# An antibody Fv against a HigA-family antidote protein

A tyrosine on one of the target's helices stands among methionine, leucine and valine side chains, offering both an aromatic face and a hydrogen-bonding hydroxyl. The target is a bacterial addiction module antidote protein of the HigA family, and the binder is an antibody Fv. Nothing here is measured: all structures and effects on binding are computed predictions.

Target sequence: MKTTIESSGRMHNPAHPGEVLKEMYMGPLGVTITQAAAALGVSRKHVSAIVNGRVPVSPNRAARLAGVFGTEPDIWIHLQAQYDLWQVRQQARPRVKRLAA

Starting Fv: VH: EVQLVESGAEVKKPGSSVKVSCKASGDIFKTQIFSWVRQAPGQGLEWMGGIYILFGIINYAQKFQGRVTITADESTSTAYMELSSLRSEDTAVYYCARVRLVLTPSLGRTNVLDVWGQGTTVTVSS VL: QSALTQPASVSGSLGQSVTISCTGSSSDVGRIDTVSWYQQHPGKAPNLMIYDTTRASGVSNRFSGSKSGNTASLTISGLQAEDEADYYCSSIGKGPDTVFGGGTKLTVL

Modelled complex:
Amino acid sequence: MKTTIESSGRMHNPAHPGEVLKEMYMGPLGVTITQAAAALGVSRKHVSAIVNGRVPVSPNRAARLAGVFGTEPDIWIHLQAQYDLWQVRQQARPRVKRLAA
Amino acid sequence: EVQLVESGAEVKKPGSSVKVSCKASGDIFKTQIFSWVRQAPGQGLEWMGGIYILFGIINYAQKFQGRVTITADESTSTAYMELSSLRSEDTAVYYCARVRLVLTPSLGRTNVLDVWGQGTTVTVSS
Amino acid sequence: QSALTQPASVSGSLGQSVTISCTGSSSDVGRIDTVSWYQQHPGKAPNLMIYDTTRASGVSNRFSGSKSGNTASLTISGLQAEDEADYYCSSIGKGPDTVFGGGTKLTVL
Repeated sequence: MKTTIESSGRMHNPAHPGEVLKEMYMGPLGVTITQAAAALGVSRKHVSAIVNGRVPVSPNRAARLAGVFGTEPDIWIHLQAQYDLWQVRQQARPRVKRLAA
Repeated sequence: EVQLVESGAEVKKPGSSVKVSCKASGDIFKTQIFSWVRQAPGQGLEWMGGIYILFGIINYAQKFQGRVTITADESTSTAYMELSSLRSEDTAVYYCARVRLVLTPSLGRTNVLDVWGQGTTVTVSS
Repeated sequence: QSALTQPASVSGSLGQSVTISCTGSSSDVGRIDTVSWYQQHPGKAPNLMIYDTTRASGVSNRFSGSKSGNTASLTISGLQAEDEADYYCSSIGKGPDTVFGGGTKLTVL
């Protein structure tokens, strides 16, 4: 999966934050799902759901991840937002009316 | 902000051991990652090993495997590096440094040593 | 551990620009976009200058990082006497591992 940054600052085809967590942090560091769950204060099932892309990273979990893995404070919620916006952009979007100024 | 203060200079005999301390302040110690880096006189920087305290994950450079031991004491917020079987070639300045795991915009991961101790001079002489 | 190759020394005149290169030894370690740069004055600890292409806090905009292929470059414009120092590139290893280049001595003429 290849992610790029467009001139607008939007990500093109971003990975789910869970994939980034698994492939760029947990795997290389040797951190297990059990260890991550304990550190994040969530169930192992919840961590598994995140890393497999089945559930989003909530704002509260994003903040905890940044603390646990020593990343920039906002990176995880930013990744989640970029992923969500990409998914919306790949779908036919309903026509909406701008509210009158 | 994180600050790192190392123990004082040491003069050691060949065959002995040295244990350098690195006291951290200014952030939560358990979530920190530290590296130990040495520099022999007139030489470059040489990574020795590192510790991710929260998970108890420790890595040693192959060159030092078997001679170096890295530990941490949460109660005193202090990381340690012990080098055994000292030789004259181990004469160097020993640094501890805080590691931050940075995720680039292209989703590349890099390690930065953004805070350094002042260095501990260890002299090994007969 | 990846090998990172730097020139042993470079020089430049006051007010000029100089570039220090850092080349990875293979495609597996050629993720040069993850290279960091450190400055070290004699008798002092190294100081983080640039990570990837971002300047560390407080670092002059005379310092810039760039990359092309398997080579990262540190460029110092408007050379000043205090820029005379040793410069190290670094890249990631596994876990907390860090790999350093051999260092480059910058002489300001």

Numbering runs sequentially along each chain and follows no antibody scheme. At the start, that tyrosine, target Tyr25, meets heavy-chain Leu101, Leu103 and Arg109 of CDR-H3, while CDR-H2 lies against target Val68. Each candidate is compared with the parent sequence, meaning the best design so far.

## CDR-H2 and CDR-H3 against the helices

Heavy-chain p.Phe55Asp/p.Pro105Lys is evaluated for its effect on binding, and the prediction is strongly unfavorable. In the parent sequence, Phe55 rests against target Val31, Gln35, Ala39 and Val68, while Pro105 only grazes target Ile5. The candidate cannot be placed reliably on the target. A carboxylate probably suits this largely nonpolar patch poorly, but the two substitutions cannot be judged separately.

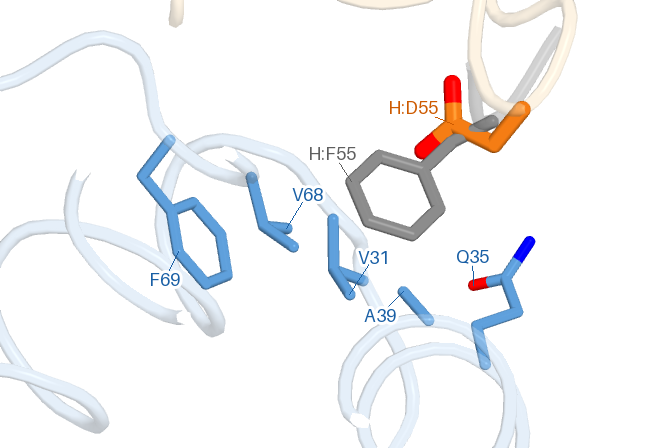
Heavy-chain p.Phe55Asp laid onto the parent pose, with the old side chain gray, the new one orange, and target Val31, Gln35, Ala39, Val68 and Phe69 blue. Only one of the repeated predictions is pictured each time, with dashes for its possible hydrogen bonds; only those that persist from model to model count as bonds in the text.

With heavy-chain p.Phe55Leu applied, predicted binding is reduced. No dependable pose emerges, so the new contacts are unknown. Leucine remains hydrophobic, which suggests that the patch between target Val31 and Val68 also calls for the size or flat face of a ring.

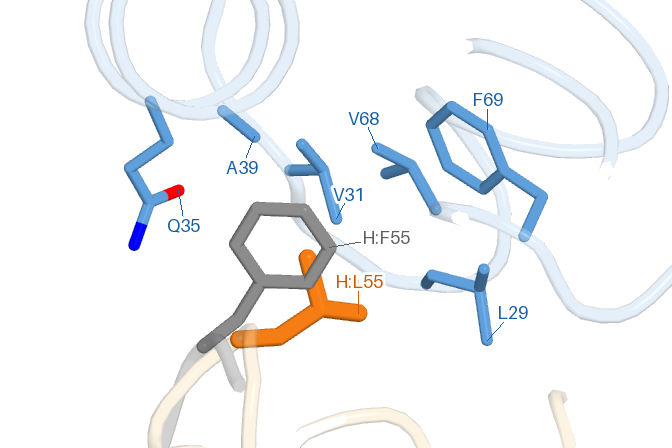
Heavy-chain p.Phe55Leu superimposed on the parent pose, near target Val31, Gln35, Ala39 and Val68.

Should the binder carry heavy-chain p.Arg109Tyr, its affinity is expected to fall. Arg109 lies along target Met24 and Tyr25 and hydrogen-bonds to the Met24 backbone. The candidate's placement is uncertain, but a rigid phenol plausibly cannot reproduce arginine's combination of a flexible stem and a far-reaching donor group.

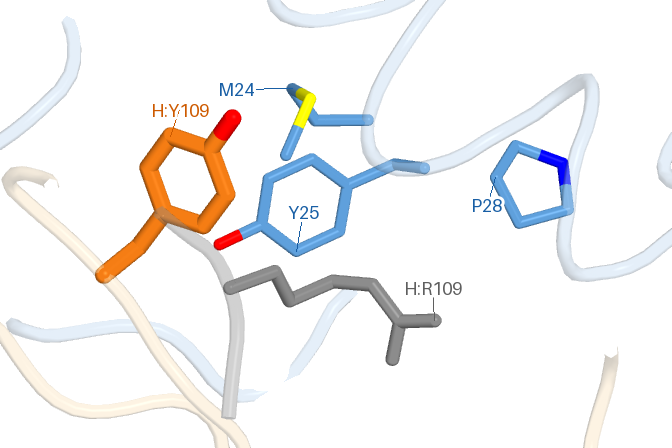
Heavy-chain p.Arg109Tyr laid onto the parent pose, beside target Met24, Tyr25 and Pro28.

## The stretch from target Arg64 to Glu72

The predicted status of heavy-chain p.Thr31Asp is greatly improved affinity over the parent sequence. In CDR-H1, Thr31 merely brushes target Gly67, whereas Asp31 forms a salt bridge with target Arg64. Elsewhere, heavy-chain Phe55 gains contact with target Phe69 and a backbone hydrogen bond to target Gln35, and heavy-chain Arg100 settles against target Gly70. The gain may reflect this closer overall seating rather than any single contact. Asp31 is carried forward.

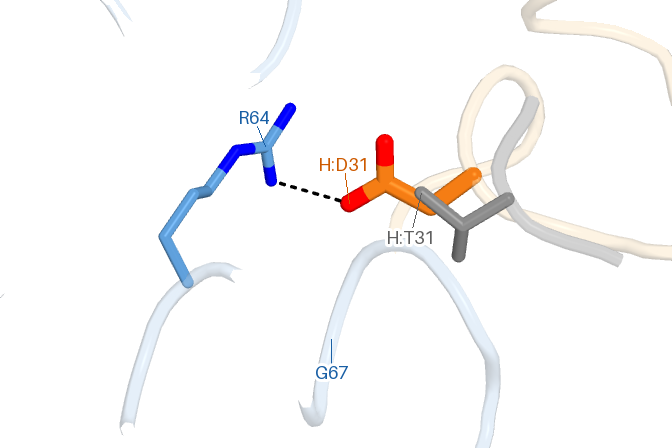
Heavy-chain p.Thr31Asp with target Arg64 and Gly67.

Consider heavy-chain p.Arg100Glu: relative to the parent sequence, modelled affinity is sharply lowered. Arg100 contacts target Gly70, and with glutamate the complex has no trustworthy pose. Reversing the charge near target Glu72 and the loop's backbone carbonyls may introduce repulsion.

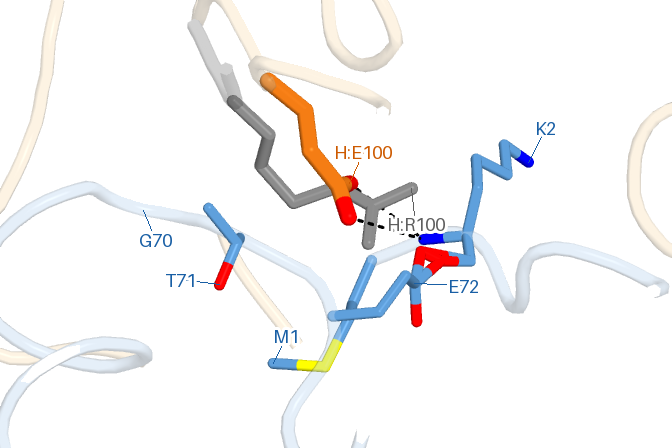
Heavy-chain p.Arg100Glu near target Gly70, Thr71 and Glu72.

## Around target Leu29

Light-chain p.Pro96Ile is annotated as affinity-enhancing in the prediction. In CDR-L3, Pro96 skims target Pro28 and Leu29, and Ile96 skims only Leu29. Heavy-chain Leu54 gains contact with target Ala39, while heavy-chain Tyr52 leaves target Phe69 and the hydrogen bond from heavy-chain Phe55 to target Gln35 disappears. These mixed changes do not explain the improvement. Ile96 joins the parent sequence.

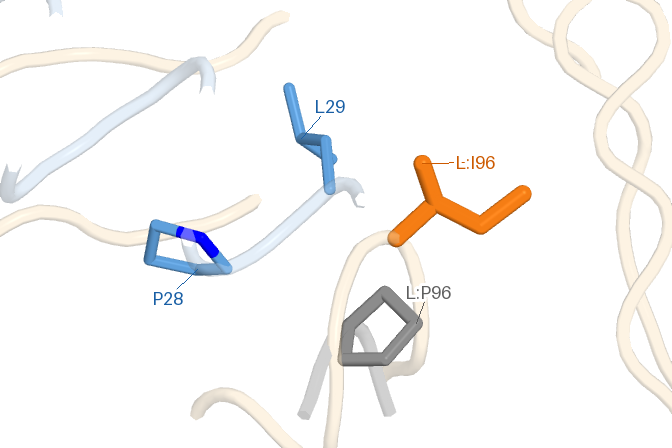
Light-chain p.Pro96Ile beside target Pro28 and Leu29.

When heavy-chain p.Leu101Val is evaluated for binding, the computed call is strongly unfavorable. Leu101 nestles among target Tyr25, Leu29 and Phe69, and its backbone hydrogen-bonds to Tyr25 and to the backbone of target Gly70. The valine candidate has no well-defined pose. Shorter and branched closer to the main chain, valine probably cannot fill this space while preserving those bonds.

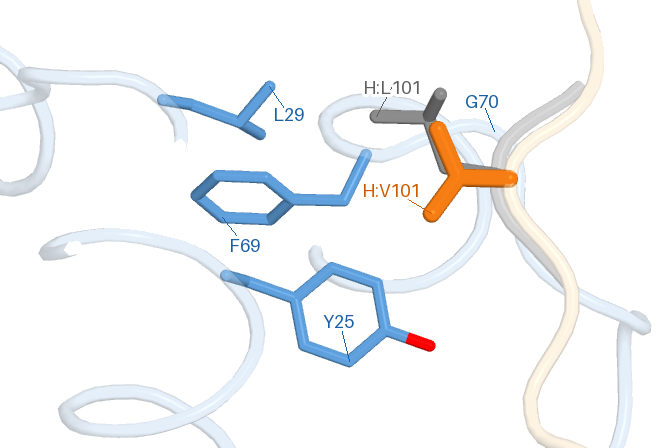
Heavy-chain p.Leu101Val among target Tyr25, Leu29, Phe69 and Gly70.

## The surface beneath CDR-H2

With heavy-chain p.Phe55Leu/p.Pro105His applied, binding is predicted to weaken. Phe55 fits against target Val31, Gln35, Ala39, Val68 and Phe69, but Leu55 makes only glancing contact with the first three. His105, like proline, hardly reaches target Ile5, and heavy-chain Arg100 loses its packing against target Gly70. Leucine's earlier result on its own points to position 55, although histidine may contribute.

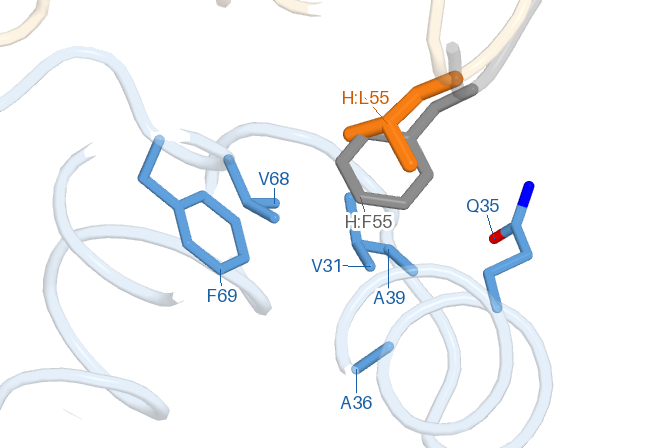
Heavy-chain p.Phe55Leu with target Val31, Gln35, Ala39, Val68 and Phe69.

Should the binder carry heavy-chain p.Phe55Ser, its affinity is expected to fall steeply. Ser55 hydrogen-bonds to the backbone of target Leu29 but keeps only Val31 of the ring's partners. Heavy-chain Tyr52 picks up target Leu29 and Val31, yet heavy-chain Leu54 loses target Val68, and heavy-chain Leu101 loses target Phe69 and its bond to target Tyr25. A new polar contact apparently cannot repay so much lost packing.

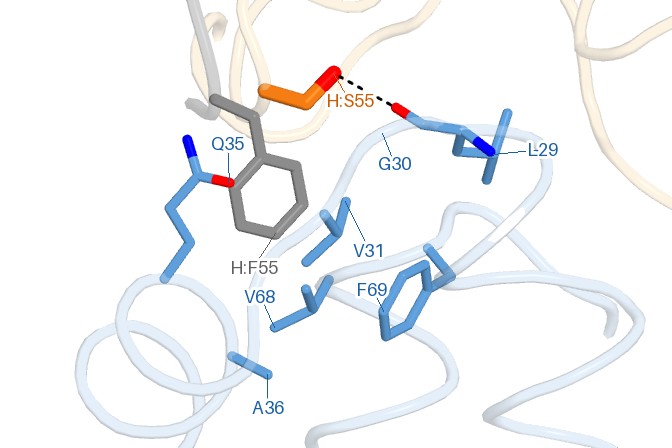
Heavy-chain p.Phe55Ser near target Leu29, Val31, Val68 and Phe69.

For heavy-chain p.Tyr52Thr, the predicted status is affinity roughly retained. Tyr52 hydrogen-bonds to the backbone of target Val68, whereas Thr52 makes no persistent target contact. That bond seems to add little, perhaps because water serves the backbone about as well. The parent sequence keeps tyrosine.

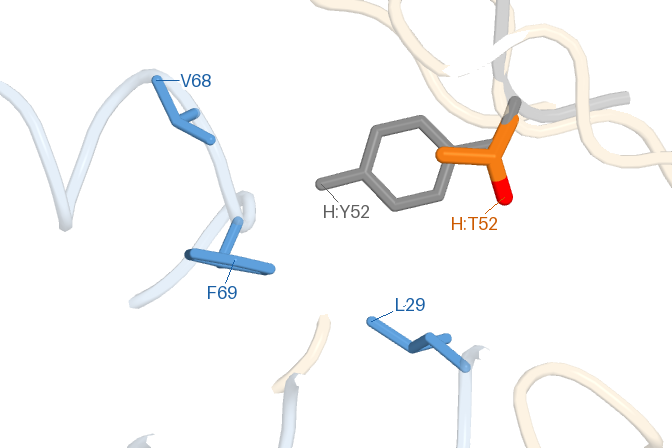
Heavy-chain p.Tyr52Thr with target Leu29, Val68 and Phe69.

## CDR-H3 around target Met24 and Tyr25

Consider heavy-chain p.Leu107Ile/p.Gly108Arg: computed affinity is raised relative to the parent sequence. Leu107 contacts target Thr3, while Ile107 lies against target Met1 and Val20. Arg108, like glycine, scarcely meets target Met24, and heavy-chain Arg109 gains contact with target Leu29. The more hydrophobic partners of Ile107 may help, but neither substitution is tested alone. Both are carried forward.

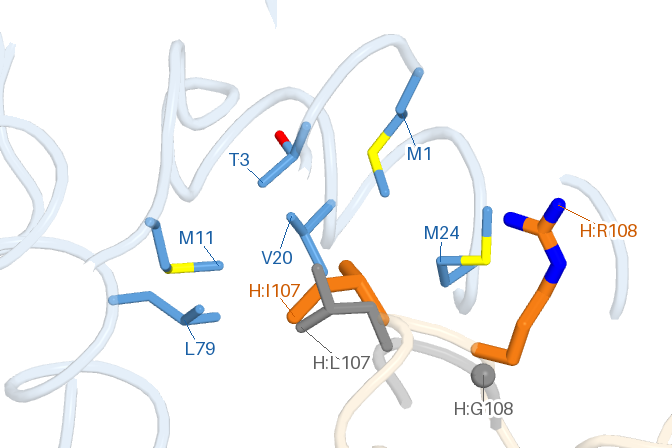
Heavy-chain p.Leu107Ile/p.Gly108Arg near target Met1, Thr3, Val20 and Met24.

The predicted annotation for heavy-chain p.Arg109Lys is affinity-reducing. Lysine still lies along target Met24 and Tyr25, but loses the Met24 backbone bond and the Leu29 contact. Packing shifts elsewhere too, with heavy-chain Ile107 replacing heavy-chain Leu103 against target Leu79. Since charge is conserved, the reach and bonding geometry of the guanidinium group probably matter, which also fits the tyrosine result.

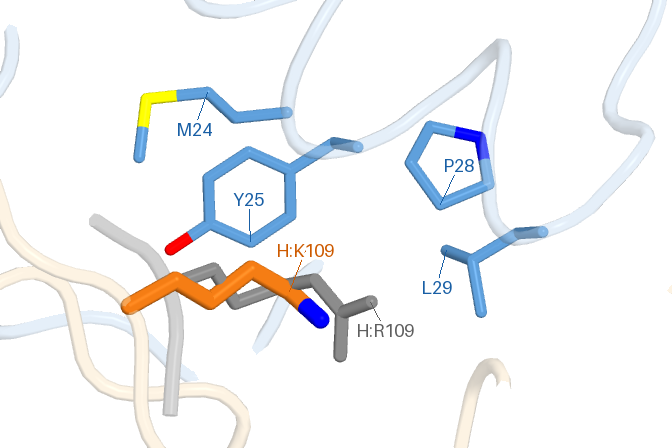
Heavy-chain p.Arg109Lys beside target Met24, Tyr25, Pro28 and Leu29.

Heavy-chain p.Leu101Asn/p.Val102Ile is assessed for binding, and the modelled verdict is strongly unfavorable. Asn101 keeps the packing on target Tyr25 and the bond to target Gly70, and adds a bond to the target Phe69 backbone. However, it gives up the Tyr25 hydrogen bond and the packing against Leu29 and Phe69. Ile102 contacts target Glu72 as valine does, while heavy-chain Arg100 loses its bond to the target Thr71 backbone. An amide in a nonpolar niche is the likelier cause, though the pairing leaves this unproven.

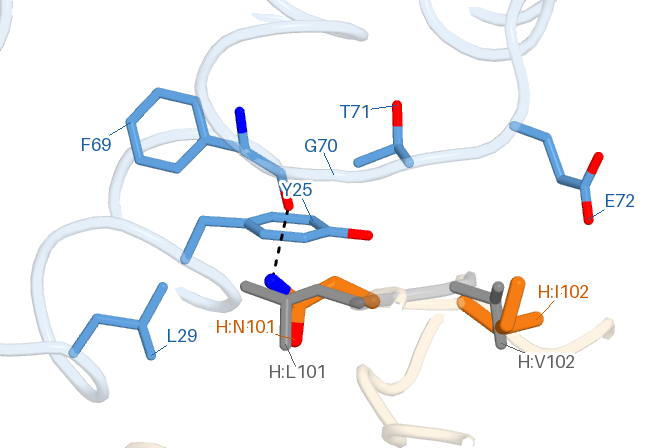
Heavy-chain p.Leu101Asn/p.Val102Ile among target Tyr25, Leu29, Phe69, Gly70 and Glu72.

## CDR-H2 and CDR-H1 beside target Val68

With heavy-chain p.Phe55Trp applied, predicted binding is essentially maintained. Tryptophan meets the same target residues as phenylalanine, while target Leu29 gains contact with heavy-chain Tyr52 and loses it with heavy-chain Arg109. The patch appears to accept a larger aromatic ring without rewarding it, and Phe55 stays.

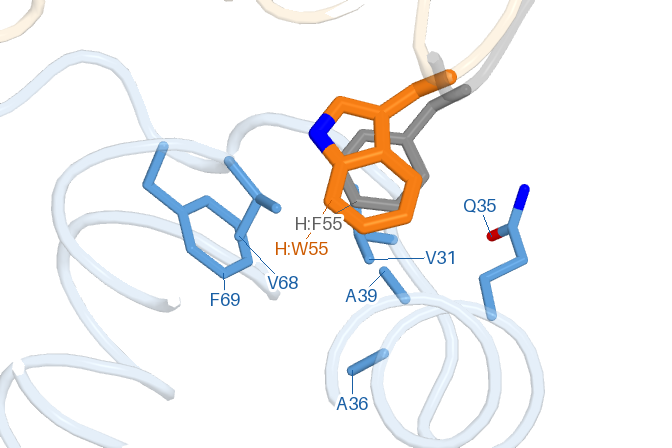
Heavy-chain p.Phe55Trp with target Val31, Gln35, Ala39, Val68 and Phe69.

Should the binder carry heavy-chain p.Asp31Leu, its affinity is expected to hold about steady. Leucine loses the salt bridge to target Arg64 but rests on target Gly67, as Asp31 does in this parent sequence. The charge therefore seems dispensable, and what both residues may offer over threonine is firmer contact with this helix. Asp31 stays.

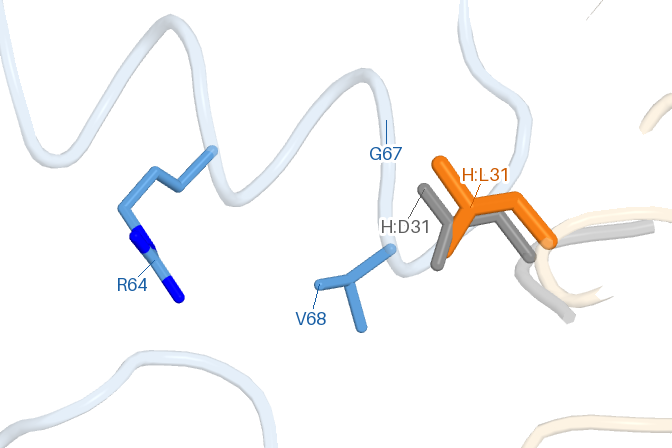
Heavy-chain p.Asp31Leu beside target Arg64, Gly67 and Val68.

## The interface as a whole

The best design combines heavy-chain p.Thr31Asp/p.Leu107Ile/p.Gly108Arg with light-chain p.Pro96Ile, and its predicted binding is far better than that of the starting Fv.

Final Fv: VH: EVQLVESGAEVKKPGSSVKVSCKASGDIFKDQIFSWVRQAPGQGLEWMGGIYILFGIINYAQKFQGRVTITADESTSTAYMELSSLRSEDTAVYYCARVRLVLTPSIRRTNVLDVWGQGTTVTVSS VL: QSALTQPASVSGSLGQSVTISCTGSSSDVGRIDTVSWYQQHPGKAPNLMIYDTTRASGVSNRFSGSKSGNTASLTISGLQAEDEADYYCSSIGKGIDTVFGGGTKLTVL

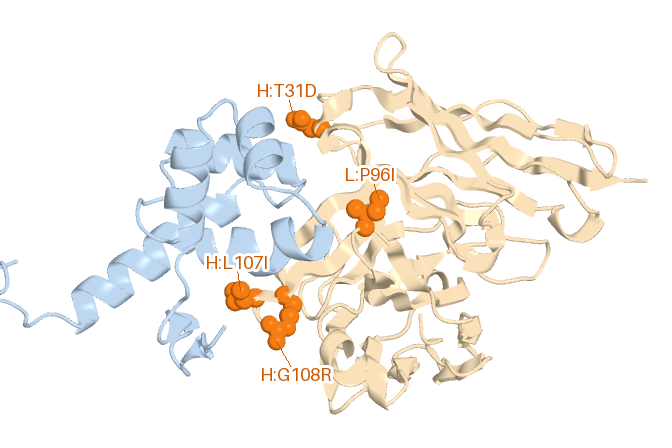
The final complex, with the target pale blue, the binder pale orange and the side chains that differ from the start as orange spheres.

The predictions favor a well-filled hydrophobic interface, supported by hydrogen bonds to the target's backbone. On the heavy chain, this means phenylalanine or tryptophan at 55 for the patch between target Val31 and Phe69, and leucine at 101 beside target Tyr25. It also means arginine at 100, facing the backbone of target Gly70 and Thr71, and at 109, facing that of target Met24. Heavy-chain Leu103 covers target Val20, Tyr25, Ile75 and Leu79, but is never varied.

Around this core, the predictions favor aspartate or leucine at heavy-chain 31, the heavy-chain Ile107 and Arg108 pair, and light-chain Ile96, while heavy-chain 52 accepts tyrosine or threonine. They argue against smaller or polar side chains at heavy-chain 55 and 101, and against charge reversal at 100. Even conservative exchanges fare poorly in the core: leucine for phenylalanine, valine for leucine and lysine for arginine all lower predicted affinity.